# A nanobody interface on a Rhodovarius DUF3293 protein

The surface covered by the binder, a nanobody, comprised a short stretch of helix, adjoining strands with both acidic and hydrophobic side chains, and the loops beside them. It belonged to a DUF3293 domain-containing protein from Rhodovarius sp. All structures and binding outcomes here were computed, and none was tested experimentally.

Target sequence: MRPALERVFRASAYHVDGRLLRVGRRPLWPGPPAVLLTAHNPHSRRHPPGWNARMLRALDAALRRNPWREAESGQGAWLEIQRLVEMDARAGLVLARRFRQNAVLVLKRHQPPILVILVRAP

Starting nanobody: DVQLQESGGGLVQAGGSLRLSCAASGSILSDYIVGWWRQAPGKEREFVARIYYPSSTRLADSVKGRFTISIDSAENTLALQMNRLKPEDTAVYYCFAVDNRRYWGQGTQVTVSS

Computed backbone of the complex, before any changes:
């Protein structure tokens, strides 16, 4: 992943369960192991209008056996809808790769949010 | 192409109400994150509320309990119901939409007098 894009992800605000979380900062995650998943903007590339909504519906279908709550990430007026899913990080990373995400936010009890990079620049 | 047009701004006394509307083209309201930002004189533009169809919402803390965001699918409009208005709510209110790009309306003035 490009260093500039990684900086954007690290600087983003994550609205999760009524909390404002930031990578590597307080507040710590008080809940069980979880991930933020999205299907918006695969590989952070521009897509046709309506693509993000369609892909998010596909993610929701993949999560039919995994209860999820809504979350959001963003920086300024840039926003993406996320799904907060209580699952171990390995399972979350498999799904994040399937939906072609560059990075995923991993939450572990009593730790600051962790950004896991899935796609590195060639 | 994304087209956003705000209406409903005006002058209102503190404690009063206004309802802003944003007419949107095509399937924007079903497919995009849509919402409102505002800009008071001399301040940076600030987030007010967003909705992701049909009912996924977030409001800024400063307006929670007073403002409601909604989509009218039949009229293809985004609405912001603003109750118990305060002078601090005085601003230009912008409709916005986001998918892989950000789009803005032209803005509508809301003025809340003491």
């Amino acid at each position: 992943m490009r260093p500039a894009l990684e900086r954007v992800f690290r600087a983003s605000a994550y609205h999760v369960d009524g909390r404002l979380l930031r990578v590597g900062r307080r507040p710590l995650w008080p809940g069980p192991p979880a991930v933020l998943l999205t299907a918006h903007n695969p590989h952070s590339r521009r897509h046709p209008p309506g693509w993000n909504a369609r892909m998010l519906r596909a993610l929701d279908a993949a999560l039919r056996r995994n209860p999820w709550r809504e979350a959001e990430s963003g920086q300024g007026a840039w926003l993406e809808i996320q799904r907060l899913v209580e699952m171990d990080a390995r399972a979350g990373l498999v799904l994040a790769r399937r939906f072609r995400q560059n990075a995923v936010l991993v939450l572990k009890r009593h730790q600051p949010p962790i950004l896991v990079i899935l796609v590195r620049a060639p | 192409d994304v087209q956003l047009q705000e209406s409903g701004g005006g002058l209102v006394q503190a404690g009063g109400s206004l309802r802003l509307s944003c007419a949107a083209s095509g399937s924007i309201l079903s497919d995009y994150i849509v919402g409102w930002w505002r800009q008071a004189p001399g301040k940076e533009r600030e987030f007010v509320a967003r909705i992701y169809y049909p009912s996924s919402t977030r409001l800024a803390d400063s307006v929670k309990g007073r403002f409601t965001i909604s989509i009218d699918s039949a009229e293809n409009t985004l609405a912001l119901q603003m109750n118990r208005l305060k002078p601090e709510d005085t601003a230009v209110y912008y409709c916005f939409a986001v998918d892989n790009r950000r789009y803005w309306g032209q803005g509508t003035q809301v003025t809340v007098s003491s």

Residues are numbered sequentially along each chain, without an antibody numbering scheme. Edits always refer to the binder, and each candidate was built on and compared with the best design so far, called the incumbent.

In the starting model, the binder's CDR1 lay against the target's Gly50, Ala53 and Leu79–Ile81 strand, while CDR2 reached Glu70, Glu72 and Leu56. CDR3 and the framework tryptophans covered the target's loops around His47 and Ala77.

## The loop edge and the acidic strand

The D31S, R101Y candidate was predicted to bind about as well as the incumbent, which was still the starting design. In CDR1, Asp31 had rested against the target's Gly50 and Ala53, which the smaller serine only grazed. In CDR3, tyrosine replaced an arginine that sat near the like-charged target Arg46, and it packed against that residue. Lost packing and relieved repulsion may have cancelled, or neither may have mattered much. Neither edit was kept.

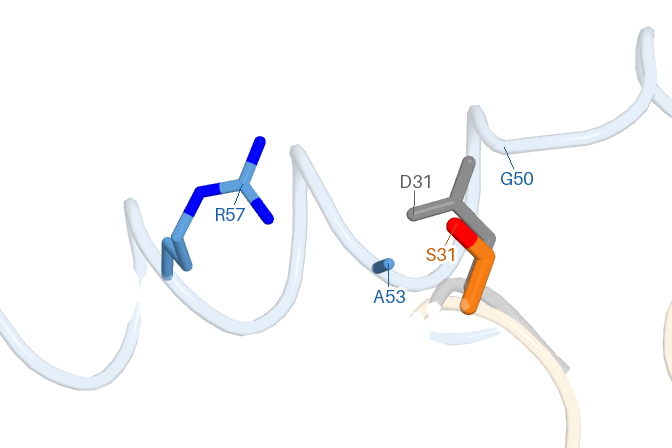
The D31S site, with the old side chain in gray, the new one in orange, and target Gly50, Ala53 and Arg57 in blue. Only one of the repeated predictions is pictured each time, with dashes for its possible hydrogen bonds; the description keeps to bonds found in a majority of the models.

For the S56T, R101W candidate, predicted binding was greatly diminished, and no reliable pose emerged. Ser56 in CDR2 had formed a hydrogen bond to target Glu70. Threonine retains the hydroxyl but adds a methyl group that could disturb its placement, while tryptophan may have been too bulky beside target Arg46. Either edit could have been responsible, and both were dropped.

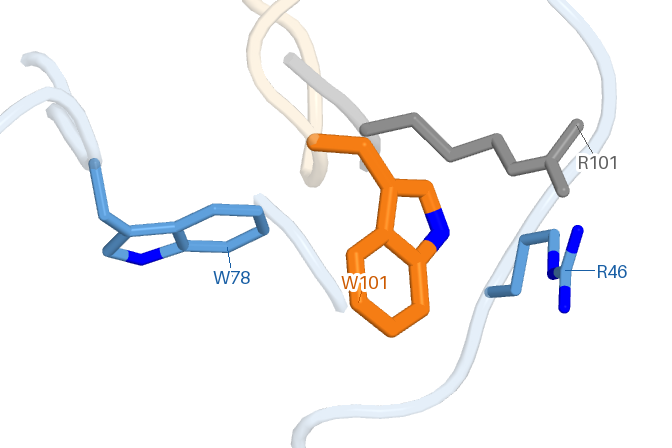
R101W near target Arg46 and Trp78, with the variant laid onto the incumbent's pose.

With R50I and Y52D in CDR2, binding was expected to fall far below that of the incumbent. Arg50 had formed salt bridges with target Glu70 and Glu72 and lain against Leu79, and Tyr52 had packed against target His40, Leu56 and Ile81. The candidate could not be placed with confidence and was discarded. It had plausibly suffered from both losing a positive charge and gaining a negative one beside an acidic, partly hydrophobic surface.

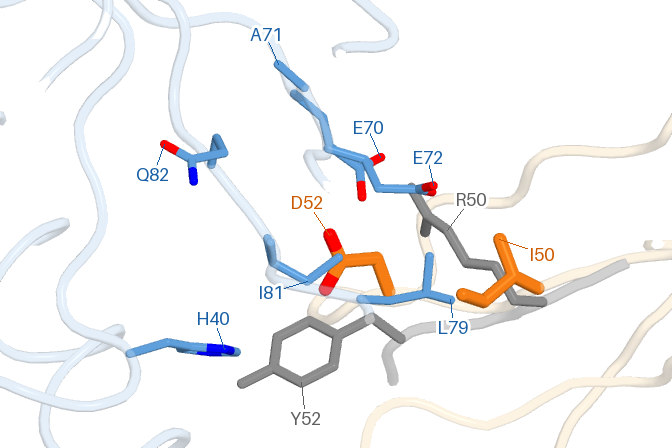
R50I and Y52D, overlaid on the incumbent's pose, with target residues including His40, Glu70, Glu72, Leu79 and Ile81.

## CDR3 and its neighbours

In silico, the affinity of the Y32V, F96G candidate was on par with the incumbent's. Tyr32 in CDR1 had only brushed target Pro49 and Gly50, and Phe96 in CDR3 had packed against target Leu79. Neither replacement made a lasting contact. However, the binder's Trp37 shifted from target Gly76 to Leu79, and its Asp99 gained packing against Pro49 and a hydrogen bond to the Gly50 backbone. Binder Asp31 lost its contact with Gly50, and Arg101 no longer sat close to target Arg46. This rearrangement may have compensated for the missing rings. The incumbent was retained.

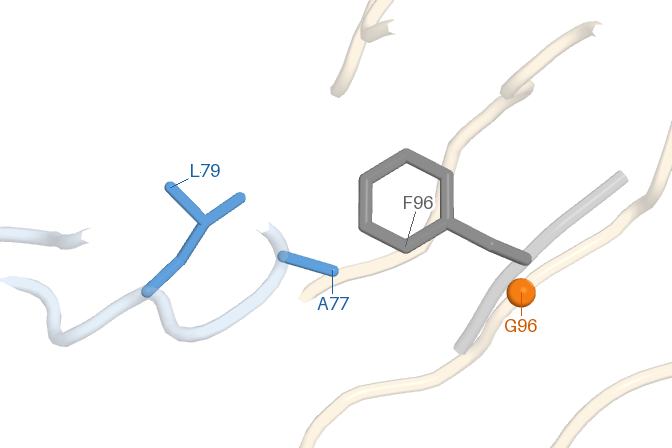
F96G beside target Ala77 and Leu79.

With D99T and N100D applied to CDR3, predicted binding was reduced, and the pose became uncertain. Asp99 had made only glancing contact with target Asn41, Pro49, Asn52 and Trp78. Asn100 had packed against target Arg46 and formed a hydrogen bond to the His47 backbone. If that bond relied on the side-chain amide as a donor, aspartate could not have supplied it, although D99T may also have contributed. Both edits were set aside.

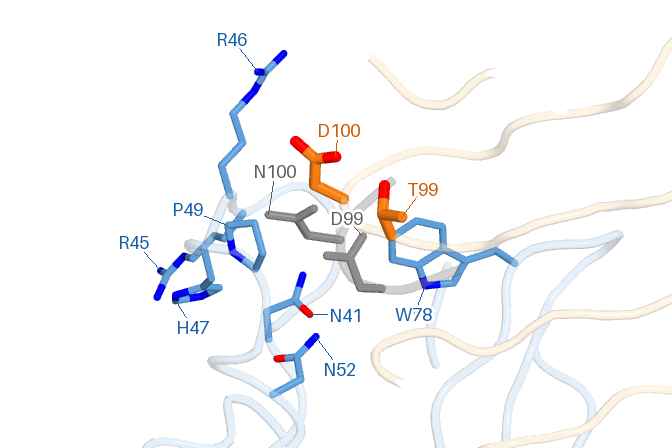
D99T and N100D among target residues including Asn41, Arg46, His47, Pro49, Asn52 and Trp78.

The S56N, V98P pair amounted to a large downgrade in predicted binding, with no dependable pose, and was not kept. The longer asparagine may not have reproduced the hydrogen bond from Ser56 to target Glu70. Val98 had touched target Ala77 and Leu79 only lightly, but proline removes a backbone NH and restricts the chain, so it could have reshaped CDR3.

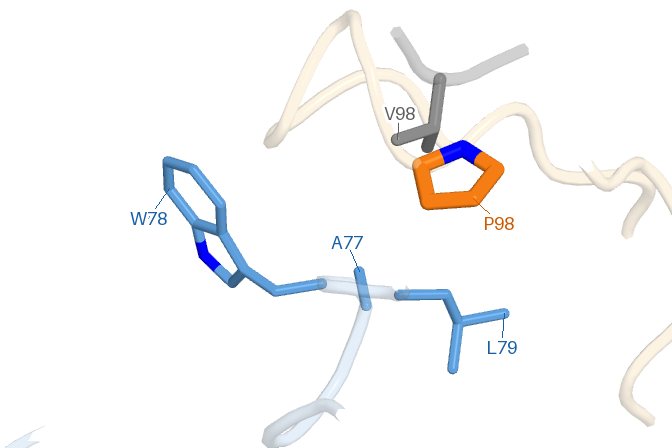
V98P beside target Ala77, Trp78 and Leu79.

The R102K candidate was predicted to bind the target better. At this CDR3 position, lysine packed against target Ala77 and Trp78, as arginine had. Both residues are positively charged, and the slimmer lysine may have fitted more easily, but the contacts themselves did not explain the gain. R102K was carried forward in the new incumbent.

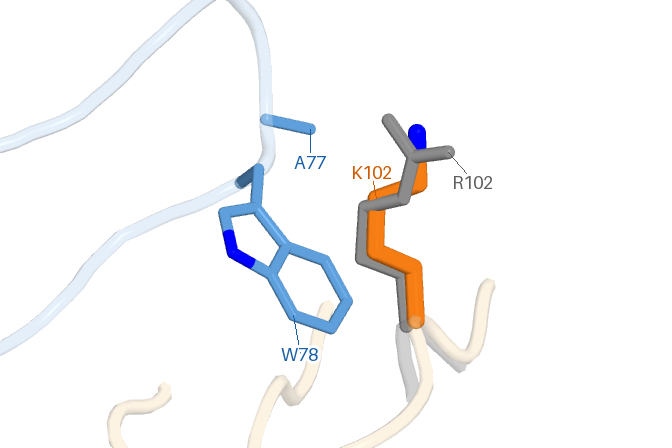
R102K against target Ala77 and Trp78.

## The central strand and its flanks

For the D31Y, S56T candidate, computed binding was sharply diminished, and no convincing complex formed. Tyrosine put a large ring where Asp31 had met target Gly50 and Ala53, and may have crowded the start of the helix. Suspicion also fell on the Ser56 hydrogen bond to target Glu70, since S56T had now recurred in a poorly rated pair. Neither edit was retained.

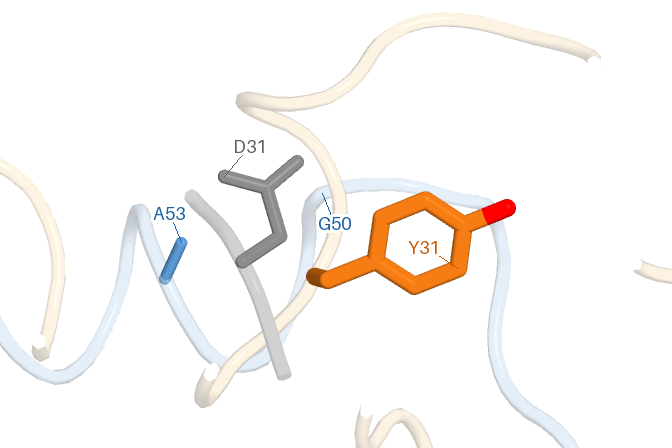
D31Y next to target Gly50 and Ala53.

Once R58W and the reversion K102R were introduced, binding was expected to decrease steeply, and the binder had no well-defined position. Arg58 in CDR2 had packed against target His15 and formed a salt bridge with Glu72, which a neutral tryptophan cannot do. Arg102 had already supported a pose against target Ala77 and Trp78 in the starting design, so R58W was the likelier main cause. The incumbent stood.

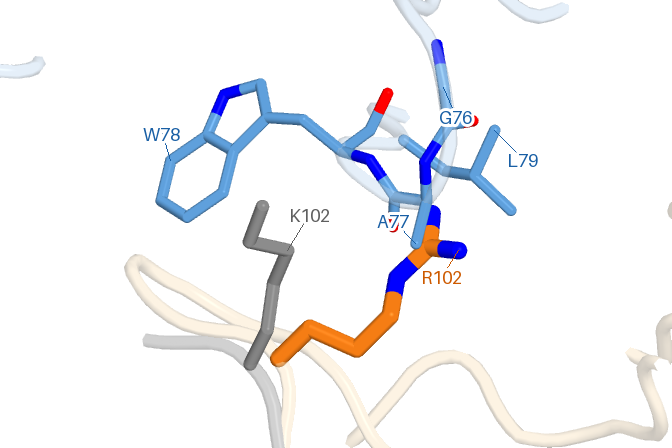
K102R near target Gly76, Ala77, Trp78 and Leu79, with the variant superposed on the incumbent's pose.

In silico, the affinity of the Y52F, V98F candidate declined markedly, and no pose could be trusted. In the incumbent, Tyr52 lay against target Leu56 and Ile81, and Val98 against target Trp78. The first edit removed only a hydroxyl, whereas the second put a ring in place of a compact side chain and seemed more likely to clash. The pair was discarded.

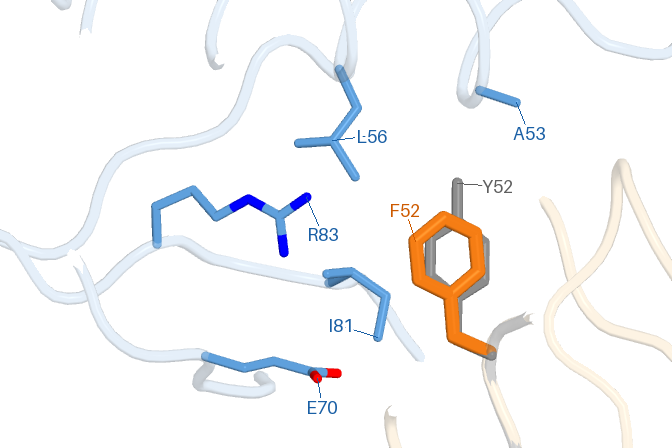
Y52F, laid onto the incumbent's pose, with target Ala53, Leu56, Glu70, Ile81 and Arg83.

With I33M alone applied, predicted binding was greatly reduced, and the model no longer settled on a pose. Ile33 in CDR1 had packed along target Leu79, Glu80 and Ile81. Methionine is also hydrophobic, but it is longer, unbranched and more flexible. This suggested that the strand needed a particular shape as well as a nonpolar partner. Isoleucine was retained.

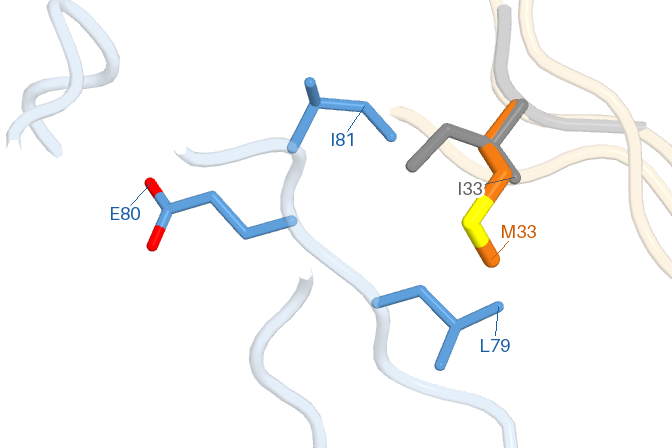
I33M over target Leu79, Glu80 and Ile81, with the variant placed on the incumbent's pose.

V98I with K102R was a neutral combination for predicted binding. Ile98 kept valine's contact with target Trp78 and extended to Leu79, while Arg102 covered target Ala77 and Trp78 as lysine had. Elsewhere, binder Ser56 gained packing against target Glu70, and binder Asp31 lost contact with Gly50. A benefit from isoleucine may have offset the reversion, but this was not tested separately. The incumbent was unchanged.

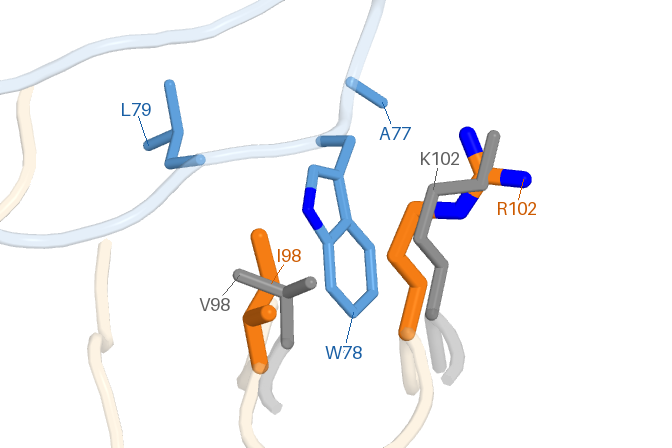
V98I and K102R alongside target Ala77, Trp78 and Leu79.

The S56T, N100F candidate was predicted to bind far worse, lacked a credible pose and was dropped. Its edits affected the hydrogen bonds at opposite sides of the interface, from Ser56 to target Glu70 and from Asn100 to the target's His47 backbone. Phenylalanine has no polar group to replace the amide, and threonine again accompanied a large predicted loss. Their shares could not be separated.

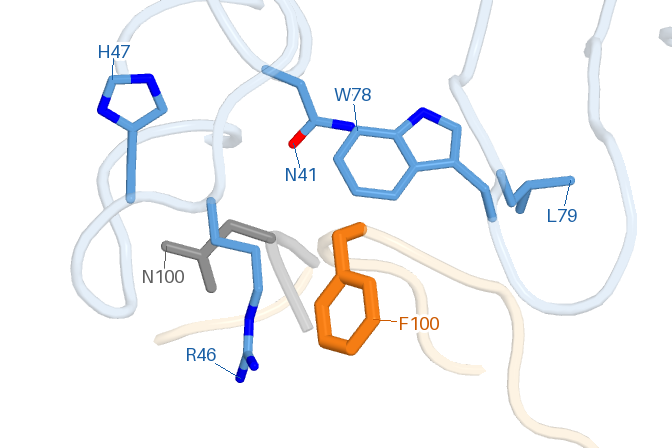
N100F among target Asn41, Arg46, His47, Trp78 and Leu79.

## The helix face and the Ala77 loop

For the D31H, Y52F candidate, predicted binding was enhanced. His31 preserved the packing against target Gly50 and Ala53 without aspartate's negative charge. Phe52 kept target Leu56 and Ile81 and also reached Ala53, a nonpolar patch that plausibly suited a ring without a hydroxyl. Binder Ile33 additionally met target His40. Neither edit could be credited alone, but the tolerance of Phe52 here pointed to V98F as the earlier liability. Both edits entered the incumbent.

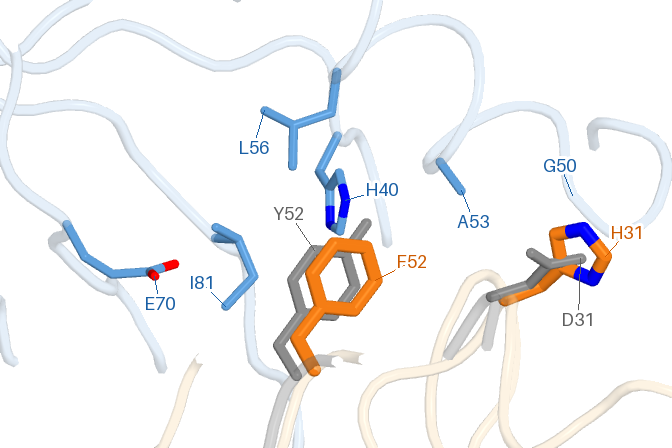
D31H and Y52F with target His40, Gly50, Ala53, Leu56, Glu70 and Ile81.

With Y32F and F96W added, binding was expected to increase relative to the incumbent. Phe32 packed against target Pro49, which tyrosine had only skimmed. Trp96 kept the contact with target Leu79, added packing against Ala77 and formed a hydrogen bond to the Ala77 backbone, presumably through the indole NH that phenylalanine lacks. Binder Ile33 lost its contact with target His40. Either new ring could have contributed to the gain, and both were carried forward.

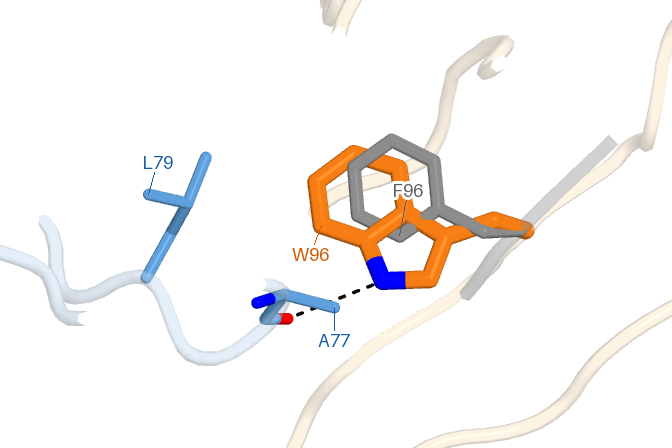
F96W against target Ala77 and Leu79.

In silico, the affinity of the F52V, K102R candidate fell far below the incumbent's, and no reliable pose remained. Valine was probably too short to span target Leu56 and Ile81 as Phe52 had. Arginine at position 102 had been accommodated against target Ala77 and Trp78 before, so the lost ring was the more plausible main cause. Neither edit was adopted.

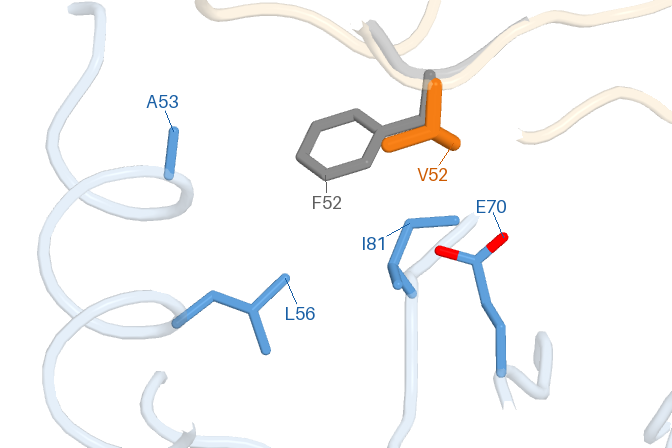
F52V near target Ala53, Leu56, Glu70 and Ile81, with the variant overlaid on the incumbent's pose.

## The assembled interface

The best design overall carried D31H, Y32F, Y52F, F96W and R102K. It was predicted to bind far better than the starting nanobody, although confidence in its modelled interface was only moderate.

Final nanobody: DVQLQESGGGLVQAGGSLRLSCAASGSILSHFIVGWWRQAPGKEREFVARIFYPSSTRLADSVKGRFTISIDSAENTLALQMNRLKPEDTAVYYCWAVDNRKYWGQGTQVTVSS

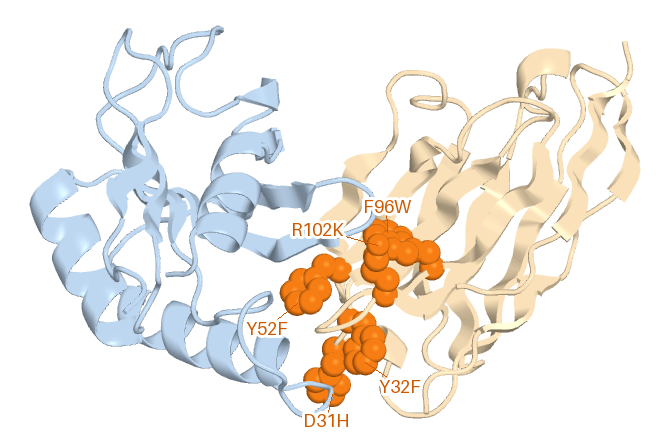
The final complex, with the target in pale blue, the binder in pale orange, and side chains that differ from the start as orange spheres.

The predictions favored a closely fitted nonpolar centre, with binder Ile33 along the target's Leu79–Ile81 strand, an aromatic ring at position 52 over Leu56 and Ile81, and a compact branched residue at 98 against Trp78. Around it they favored lysine at 102 and, as pairs, His31 with Phe52 and Phe32 with Trp96. The ring at 96 was dispensable in one candidate, although tryptophan offered a backbone hydrogen bond.

The favored designs also retained the binder's polar anchors. Arg50 and Arg58 faced the target's acidic Glu70/Glu72 patch, Ser56 bonded to Glu70, and Asn100 bonded to the His47 backbone. In the final model, binder Asp99 also bonded to target Asn52 and the Gly50 backbone.

The predictions argued most directly against methionine at binder position 33. On the weaker evidence of paired edits, they also disfavored removing the CDR2 arginines, replacing Ser56 or Asn100, placing a small or acidic residue at 52, and putting proline or phenylalanine at 98.